Biochemist: The target is endonuclease I from Gammaproteobacteria: MKKILYASLLLLTLNGCSELEQVLTELEQAIPENSNSQSLTYHDIRPVFWGQVYSNGGNTLYCEQSFGKRHGRNINIEHVFPMSWVTKSLKCGTRNQCRNSSDRFNRIEADLHNLYPALAEINDLRGAMSFVIIKGEKRVRKGCDFEVDKRSYKAEPRPEVRGNIARAMLYMADNYKELKLFKSQRKLMEKWHREDPPDSEEKRRNRLIESIQGNRNPYIG

The starting minibinder is: MTKEELQEFLDNFKDFEDVFQYWYIKGGLEEAYQMYLIILELAEPEQIEDAIELFKELAREFGGEDF

This is the structural model for those sequences.
Amino acid sequence: MKKILYASLLLLTLNGCSELEQVLTELEQAIPENSNSQSLTYHDIRPVFWGQVYSNGGNTLYCEQSFGKRHGRNINIEHVFPMSWVTKSLKCGTRNQCRNSSDRFNRIEADLHNLYPALAEINDLRGAMSFVIIKGEKRVRKGCDFEVDKRSYKAEPRPEVRGNIARAMLYMADNYKELKLFKSQRKLMEKWHREDPPDSEEKRRNRLIESIQGNRNPYIG
Amino acid sequence: MTKEELQEFLDNFKDFEDVFQYWYIKGGLEEAYQMYLIILELAEPEQIEDAIELFKELAREFGGEDF
Repeated sequence: MKKILYASLLLLTLNGCSELEQVLTELEQAIPENSNSQSLTYHDIRPVFWGQVYSNGGNTLYCEQSFGKRHGRNINIEHVFPMSWVTKSLKCGTRNQCRNSSDRFNRIEADLHNLYPALAEINDLRGAMSFVIIKGEKRVRKGCDFEVDKRSYKAEPRPEVRGNIARAMLYMADNYKELKLFKSQRKLMEKWHREDPPDSEEKRRNRLIESIQGNRNPYIG
Repeated sequence: MTKEELQEFLDNFKDFEDVFQYWYIKGGLEEAYQMYLIILELAEPEQIEDAIELFKELAREFGGEDF
């Protein structure tokens, strides 16, 4: 009896919080929308990725293979925070179903802060693996410091990009409320962020992406 | 699946969060739930309540409003 009465009284006192939420929602809707959060899809953003972010070429994320202004068919775009995790968090079905039914999914899929060039073979191999340190595993490709453990569905990237990976993962989980990192994964990403701080190329990339889509990755600066 | 096969599988993982992550990545909350039932069938009685509570915590965080 007394516990039920306290619960009822607590619910009644929350009416003011509900009204405050309505006012805050109305204030948010009164603020002009950021034009950078527009309807551009991943299909639309791919030419921007190659033509602006990597217009002079670059190096692939996992294998550090250089490419010029023309990247070739063997190099594609890695989503560092995997899209199959996003489809499950949004509960929108397959990736194609999500593209056709969810403006939110399309916004997340097109976020340039999550996109890096990768060898297509390595991108396919990584799939939706989470990241880890793997002891004693052999490299999956000669000349590429990238290891996988298929039994636990984990991948180990080379040390030189662990910071880049960590900042993309942390950004995605912080920038989109639907996206979460498992506790051990966040702990590891925070560790990699500290151990491998941003370099000048990552800072250049961050400023360029800000100029294109209107926001920075705050983990880069 | 035998108890030995389950243990061999679990030896690939650091803890239950890691096992939950593996199944959730593969097939979402529904896949994680099906594999959790296998663990409960084979777990020692003193481990069952801890496993239930941990699964509920992770499912609420990553999967659903129904917990």

Every structure and effect discussed here is predicted, and none rests on a measurement.

What does E61V+F62N, in the binder's fourth helix, do?

Structural biologist: The starting design has no reliable placement on the target, so its contacts are unknown. The pair is predicted to be deleterious. The variant cannot be placed either; losing an aromatic surface may matter, but the two swaps cannot be judged separately.

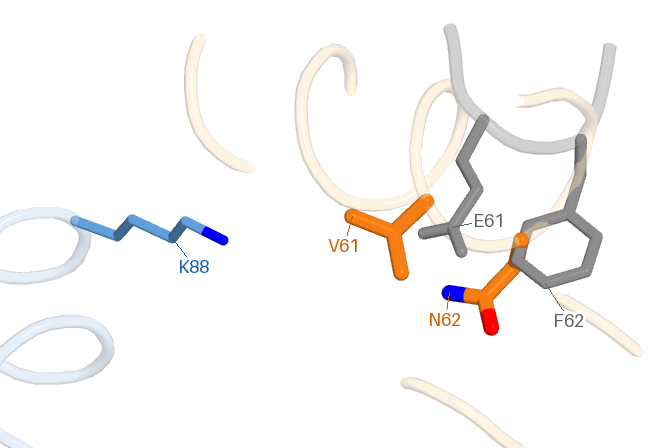
E61V+F62N near target K88, with the old binder overlaid on the new pose; close-ups show old side chains in gray, new ones in orange and target residues in blue. Dashes in these pictures mark polar contacts in a single prediction; only those that persist from model to model count as bonds in the text.

Biochemist: How about F20H+E57D, in the second and fourth helices?

Structural biologist: That is expected to reduce affinity, and the binding mode stays uncertain. One swap makes a hydrophobic ring polar and the other shortens an acid; either could be responsible.

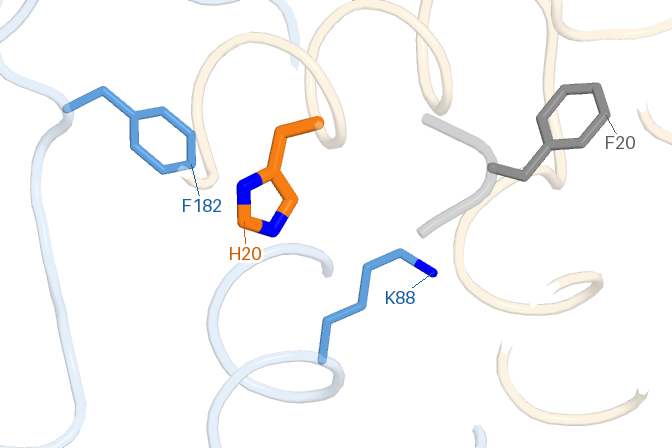
F20H with target K88 and F182, the old binder overlaid on the new pose.

Biochemist: And F62D alone?

Structural biologist: It is predicted to be deleterious. There are no dependable contacts to consult, but a small acid probably cannot supply the nonpolar packing of a phenyl ring.

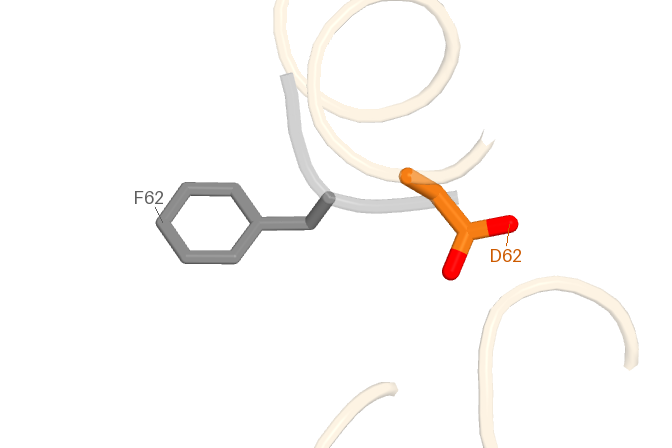
F62D, the old binder overlaid on the new pose, with no target residue near enough to draw.

Biochemist: What about F13W+E61N, pairing a loop swap with one in the fourth helix?

Structural biologist: Reduced affinity is expected. Without a trustworthy pose, I cannot tell whether the bulkier ring or the lost charge is to blame.

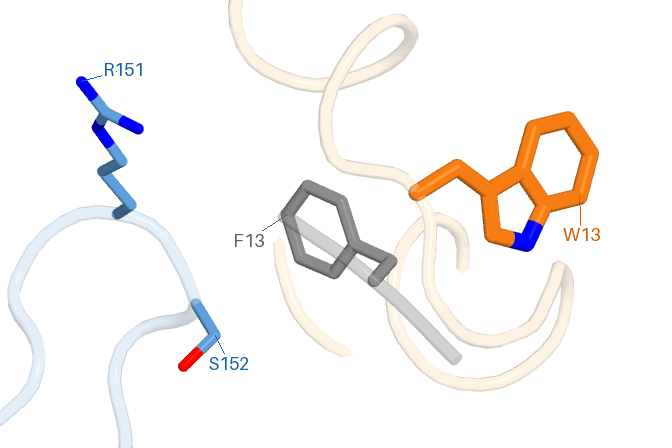
F13W with target R151 and S152.

Biochemist: Suppose that loop takes F13Q instead.

Structural biologist: The swap is predicted to be deleterious. Placement remains unresolved, though the result suggests that a flexible amide is a poor substitute for this ring.

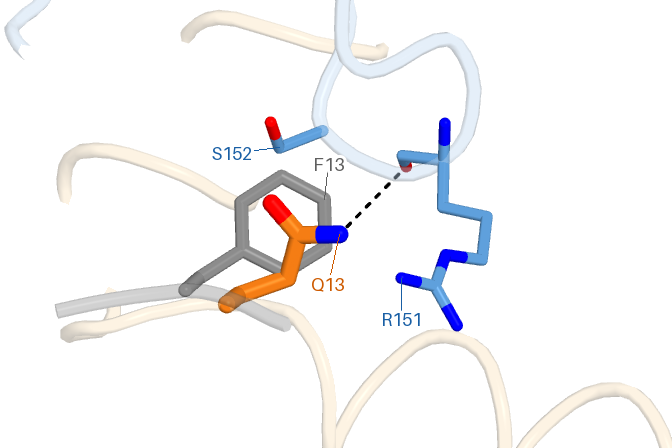
F13Q with target R151 and S152.

Biochemist: F13Y+Y24R adds a hydroxyl in the loop and a positive charge in the second helix. What follows?

Structural biologist: Affinity is expected to fall. Arginine might be unwelcome against a lysine-rich target surface, but no credible pose supports that, and the tyrosine could contribute.

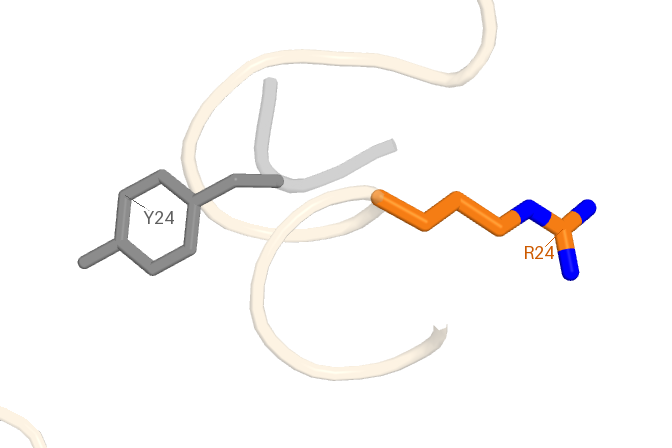
Y24R, the old binder overlaid on the new pose, with no target residue near enough to draw.

Biochemist: What does reversing a charge in the second helix, with K26E, do?

Structural biologist: It is predicted to be deleterious, again without a settled pose. Simply making the binder more negative does not seem to be enough.

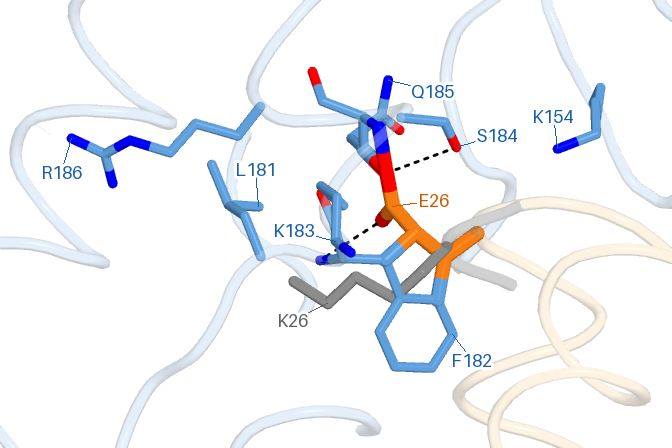
K26E with target K154 and L181 through R186, the old binder overlaid on the new pose.

Biochemist: And Q21H+Y24F, in the same helix?

Structural biologist: Together they are expected to reduce affinity. Replacing an amide and removing a hydroxyl both alter hydrogen-bonding options, but the geometry is too uncertain to identify a lost bond.

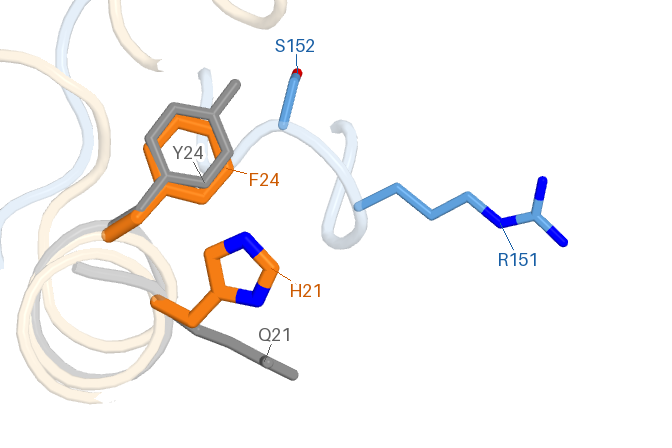
Q21H+Y24F with target R151 and S152, the old binder overlaid on the new pose.

Biochemist: E17I+E61L makes acids in the second and fourth helices hydrophobic. How does it fare?

Structural biologist: The prediction is deleterious. The acids may offer polar interactions that hydrocarbons cannot, although this variant also lacks a reliable placement.

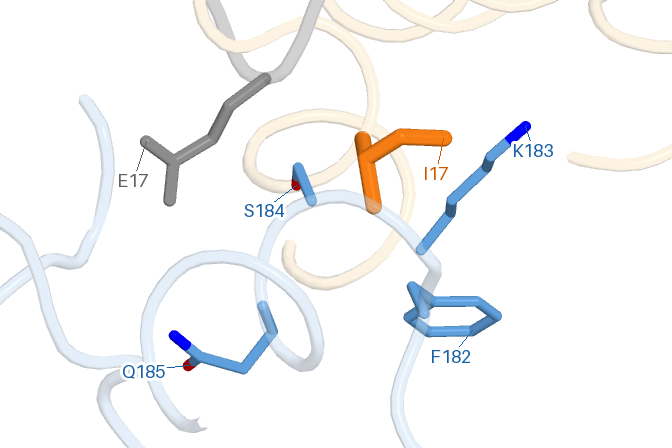
E17I with target F182, K183, S184 and Q185, the old binder overlaid on the new pose.

Biochemist: What about K26H?

Structural biologist: Histidine is expected to reduce affinity, with the pose still undetermined. Since glutamate also loses here, lysine's long aliphatic stem or its positive charge may be useful.

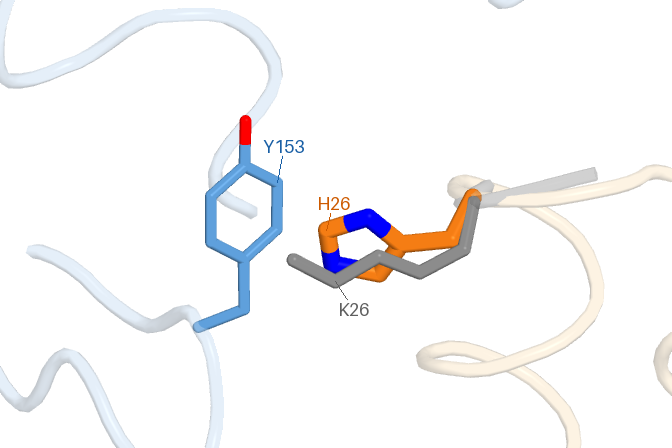
K26H with target Y153.

Biochemist: And E61D, which shortens the fourth-helix acid by one carbon?

Structural biologist: The comparison is still with the start, where E61's partners are unknown. This swap is predicted to be beneficial, and the variant becomes the incumbent. The binder now has a credible pose, with a backbone hydrogen bond between its D61 and target K180. The shorter acid may let this helix settle against the target. Valine, asparagine and leucine all remove the charge here, but each comes with another swap, so they do not prove an acid is required.

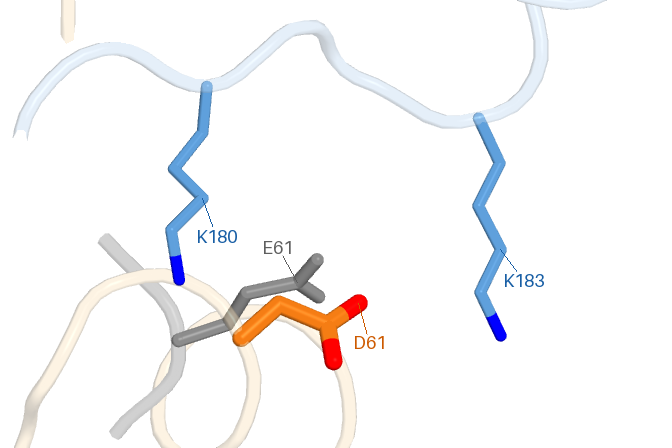
E61D with target K180 and K183.

Biochemist: On that background, what does N12Y+L29I do?

Structural biologist: Binder N12, in the first helix, rests against target R151, while L29, in the third, has no consistent target partner. The pair is expected to enhance affinity and is carried forward. Y12 still meets R151, I29 makes no lasting contact, and binder Q21 loses its hydrogen bond to target S130. A ring plausibly offers arginine a broader surface and a cation–π interaction, though isoleucine could contribute through the fold.

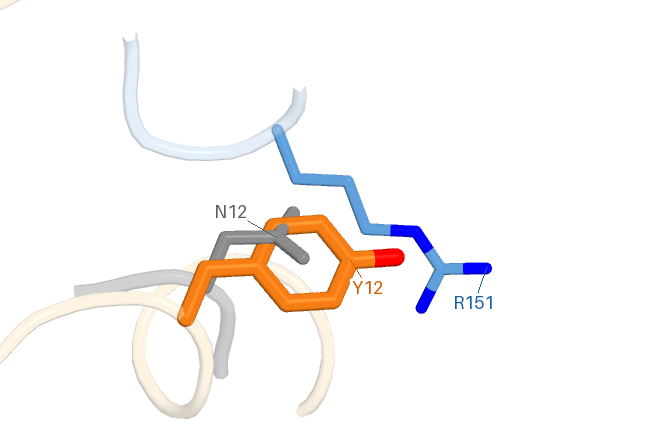
N12Y with target R151.

Biochemist: What happens when W23A removes a large ring from the second helix?

Structural biologist: W23 has no persistent contact with the target. Its replacement is predicted to be beneficial, giving a new incumbent. A23 does not engage the target either, but binder K26 now lies against target Y153. The effect is probably indirect, with less bulk letting the helix or its neighboring side chains sit differently.

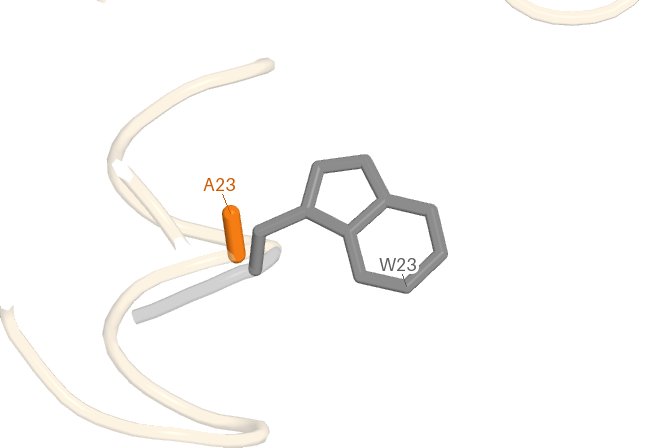
W23A, with no target residue near enough to draw.

Biochemist: How about L58F, in the fourth helix?

Structural biologist: L58 sits against target F182. Enhanced affinity is expected, and the swap is kept. F58 retains that partner, binder I25 now reaches it too, and binder Q21 gains a hydrogen bond to target S184. Meanwhile, binder E17 loses its bond to S184, and D61 its backbone bond to target K180. Fuller hydrophobic packing around F182 seems to outweigh those losses.

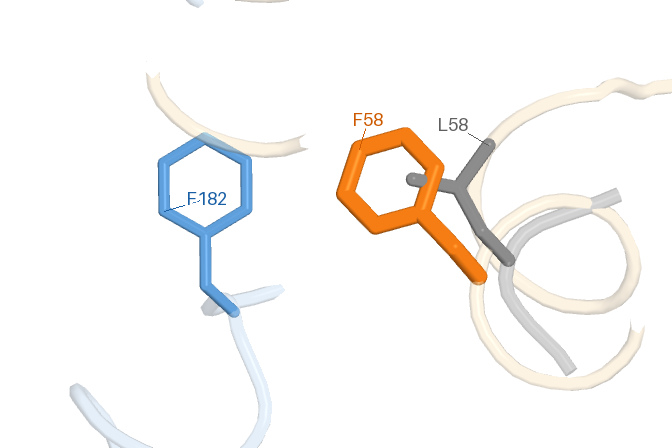
L58F with target F182.

Biochemist: And G63W, farther along that helix?

Structural biologist: G63 only grazes target K91. The swap is predicted to be strongly deleterious, so the incumbent stays. Tryptophan also just brushes K91, so the contacts do not explain the drop. The position may need glycine's small size or backbone freedom.

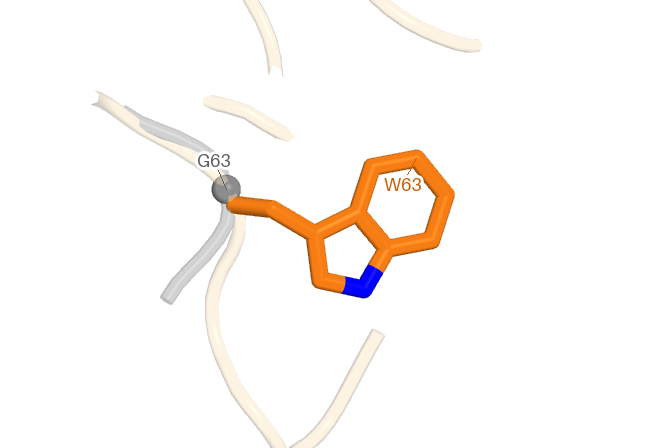
G63W, with no target residue near enough to draw.

Biochemist: What if it comes with a loop swap, as G28Q+G63W?

Structural biologist: In the incumbent, G28 makes glancing contact with target K88, as G63 does with K91. This variant is expected to reduce affinity greatly and is set aside. It no longer has a dependable pose. G63W could account for the damage by itself, leaving glutamine's effect unclear.

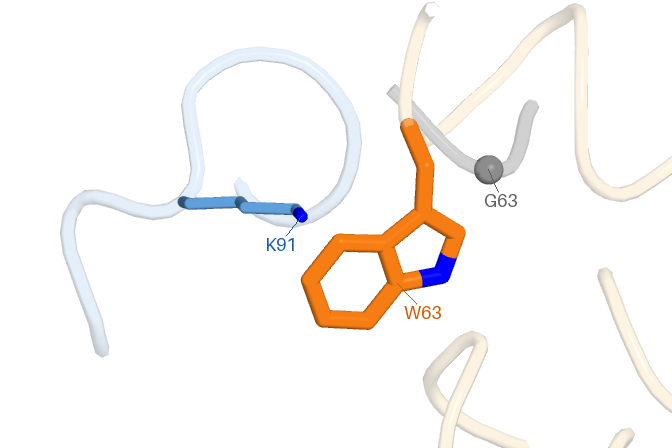
G63W with target K91, the variant overlaid on the earlier design's pose.

Biochemist: What does D11S+Y12F do in the first helix?

Structural biologist: D11 has no regular target partner, and Y12 leans on target R151. The pair is predicted to be beneficial and joins the incumbent. F12 keeps the arginine contact, while S11 has no stable one. Elsewhere, hydrogen bonds return between binder E17 and target S184, and between binder Q21 and target S130. The tyrosine hydroxyl appears dispensable, and a small shift in seating may restore those bonds, but neither swap can take sole credit.

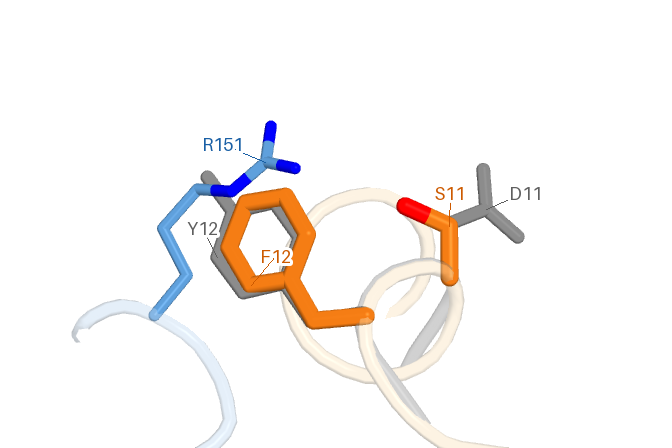
D11S+Y12F with target R151.

Biochemist: Which design ranks best overall?

Structural biologist: The one carrying D11S+N12F+W23A+L29I+L58F+E61D relative to the start. Its interface is confidently modelled, and the swaps together are expected to enhance affinity greatly.

Its sequence is: MTKEELQEFLSFFKDFEDVFQYAYIKGGIEEAYQMYLIILELAEPEQIEDAIELFKEFARDFGGEDF

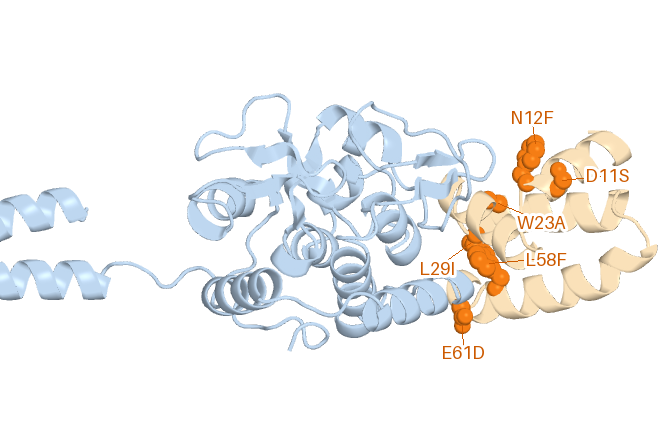
The whole final complex, with the target in pale blue, the binder in pale orange and side chains that differ from the start as orange spheres.

Biochemist: So what does this target want from a binder?

Structural biologist: The predictions favor a largely aromatic, hydrophobic cluster around target F182, supplied by binder Y24, I25, F58 and F62, with Q21 alongside. I25 also reaches target W85, A128 and Y153 and makes a backbone hydrogen bond to target K88. A second patch favors rings too: binder F12 against target R151, F13 against target S152, and Y22 against target S152 and Y153. Binder K26 adds packing on that same tyrosine.

Around these patches, the models favor specifically placed polar groups. Binder D18 and E57 form salt bridges with target K154 and K183, respectively. Binder E17 hydrogen-bonds to target S184 and the backbone of K183, and binder Q21 to target S130. These roles come from the final model, as no single swap isolates them.

The predictions also favor aspartate over glutamate at binder position 61 and alanine over tryptophan at 23. They argue against trading the rings at 13 and 62 for smaller polar groups, replacing K26 with glutamate or histidine, and especially putting tryptophan in place of G63.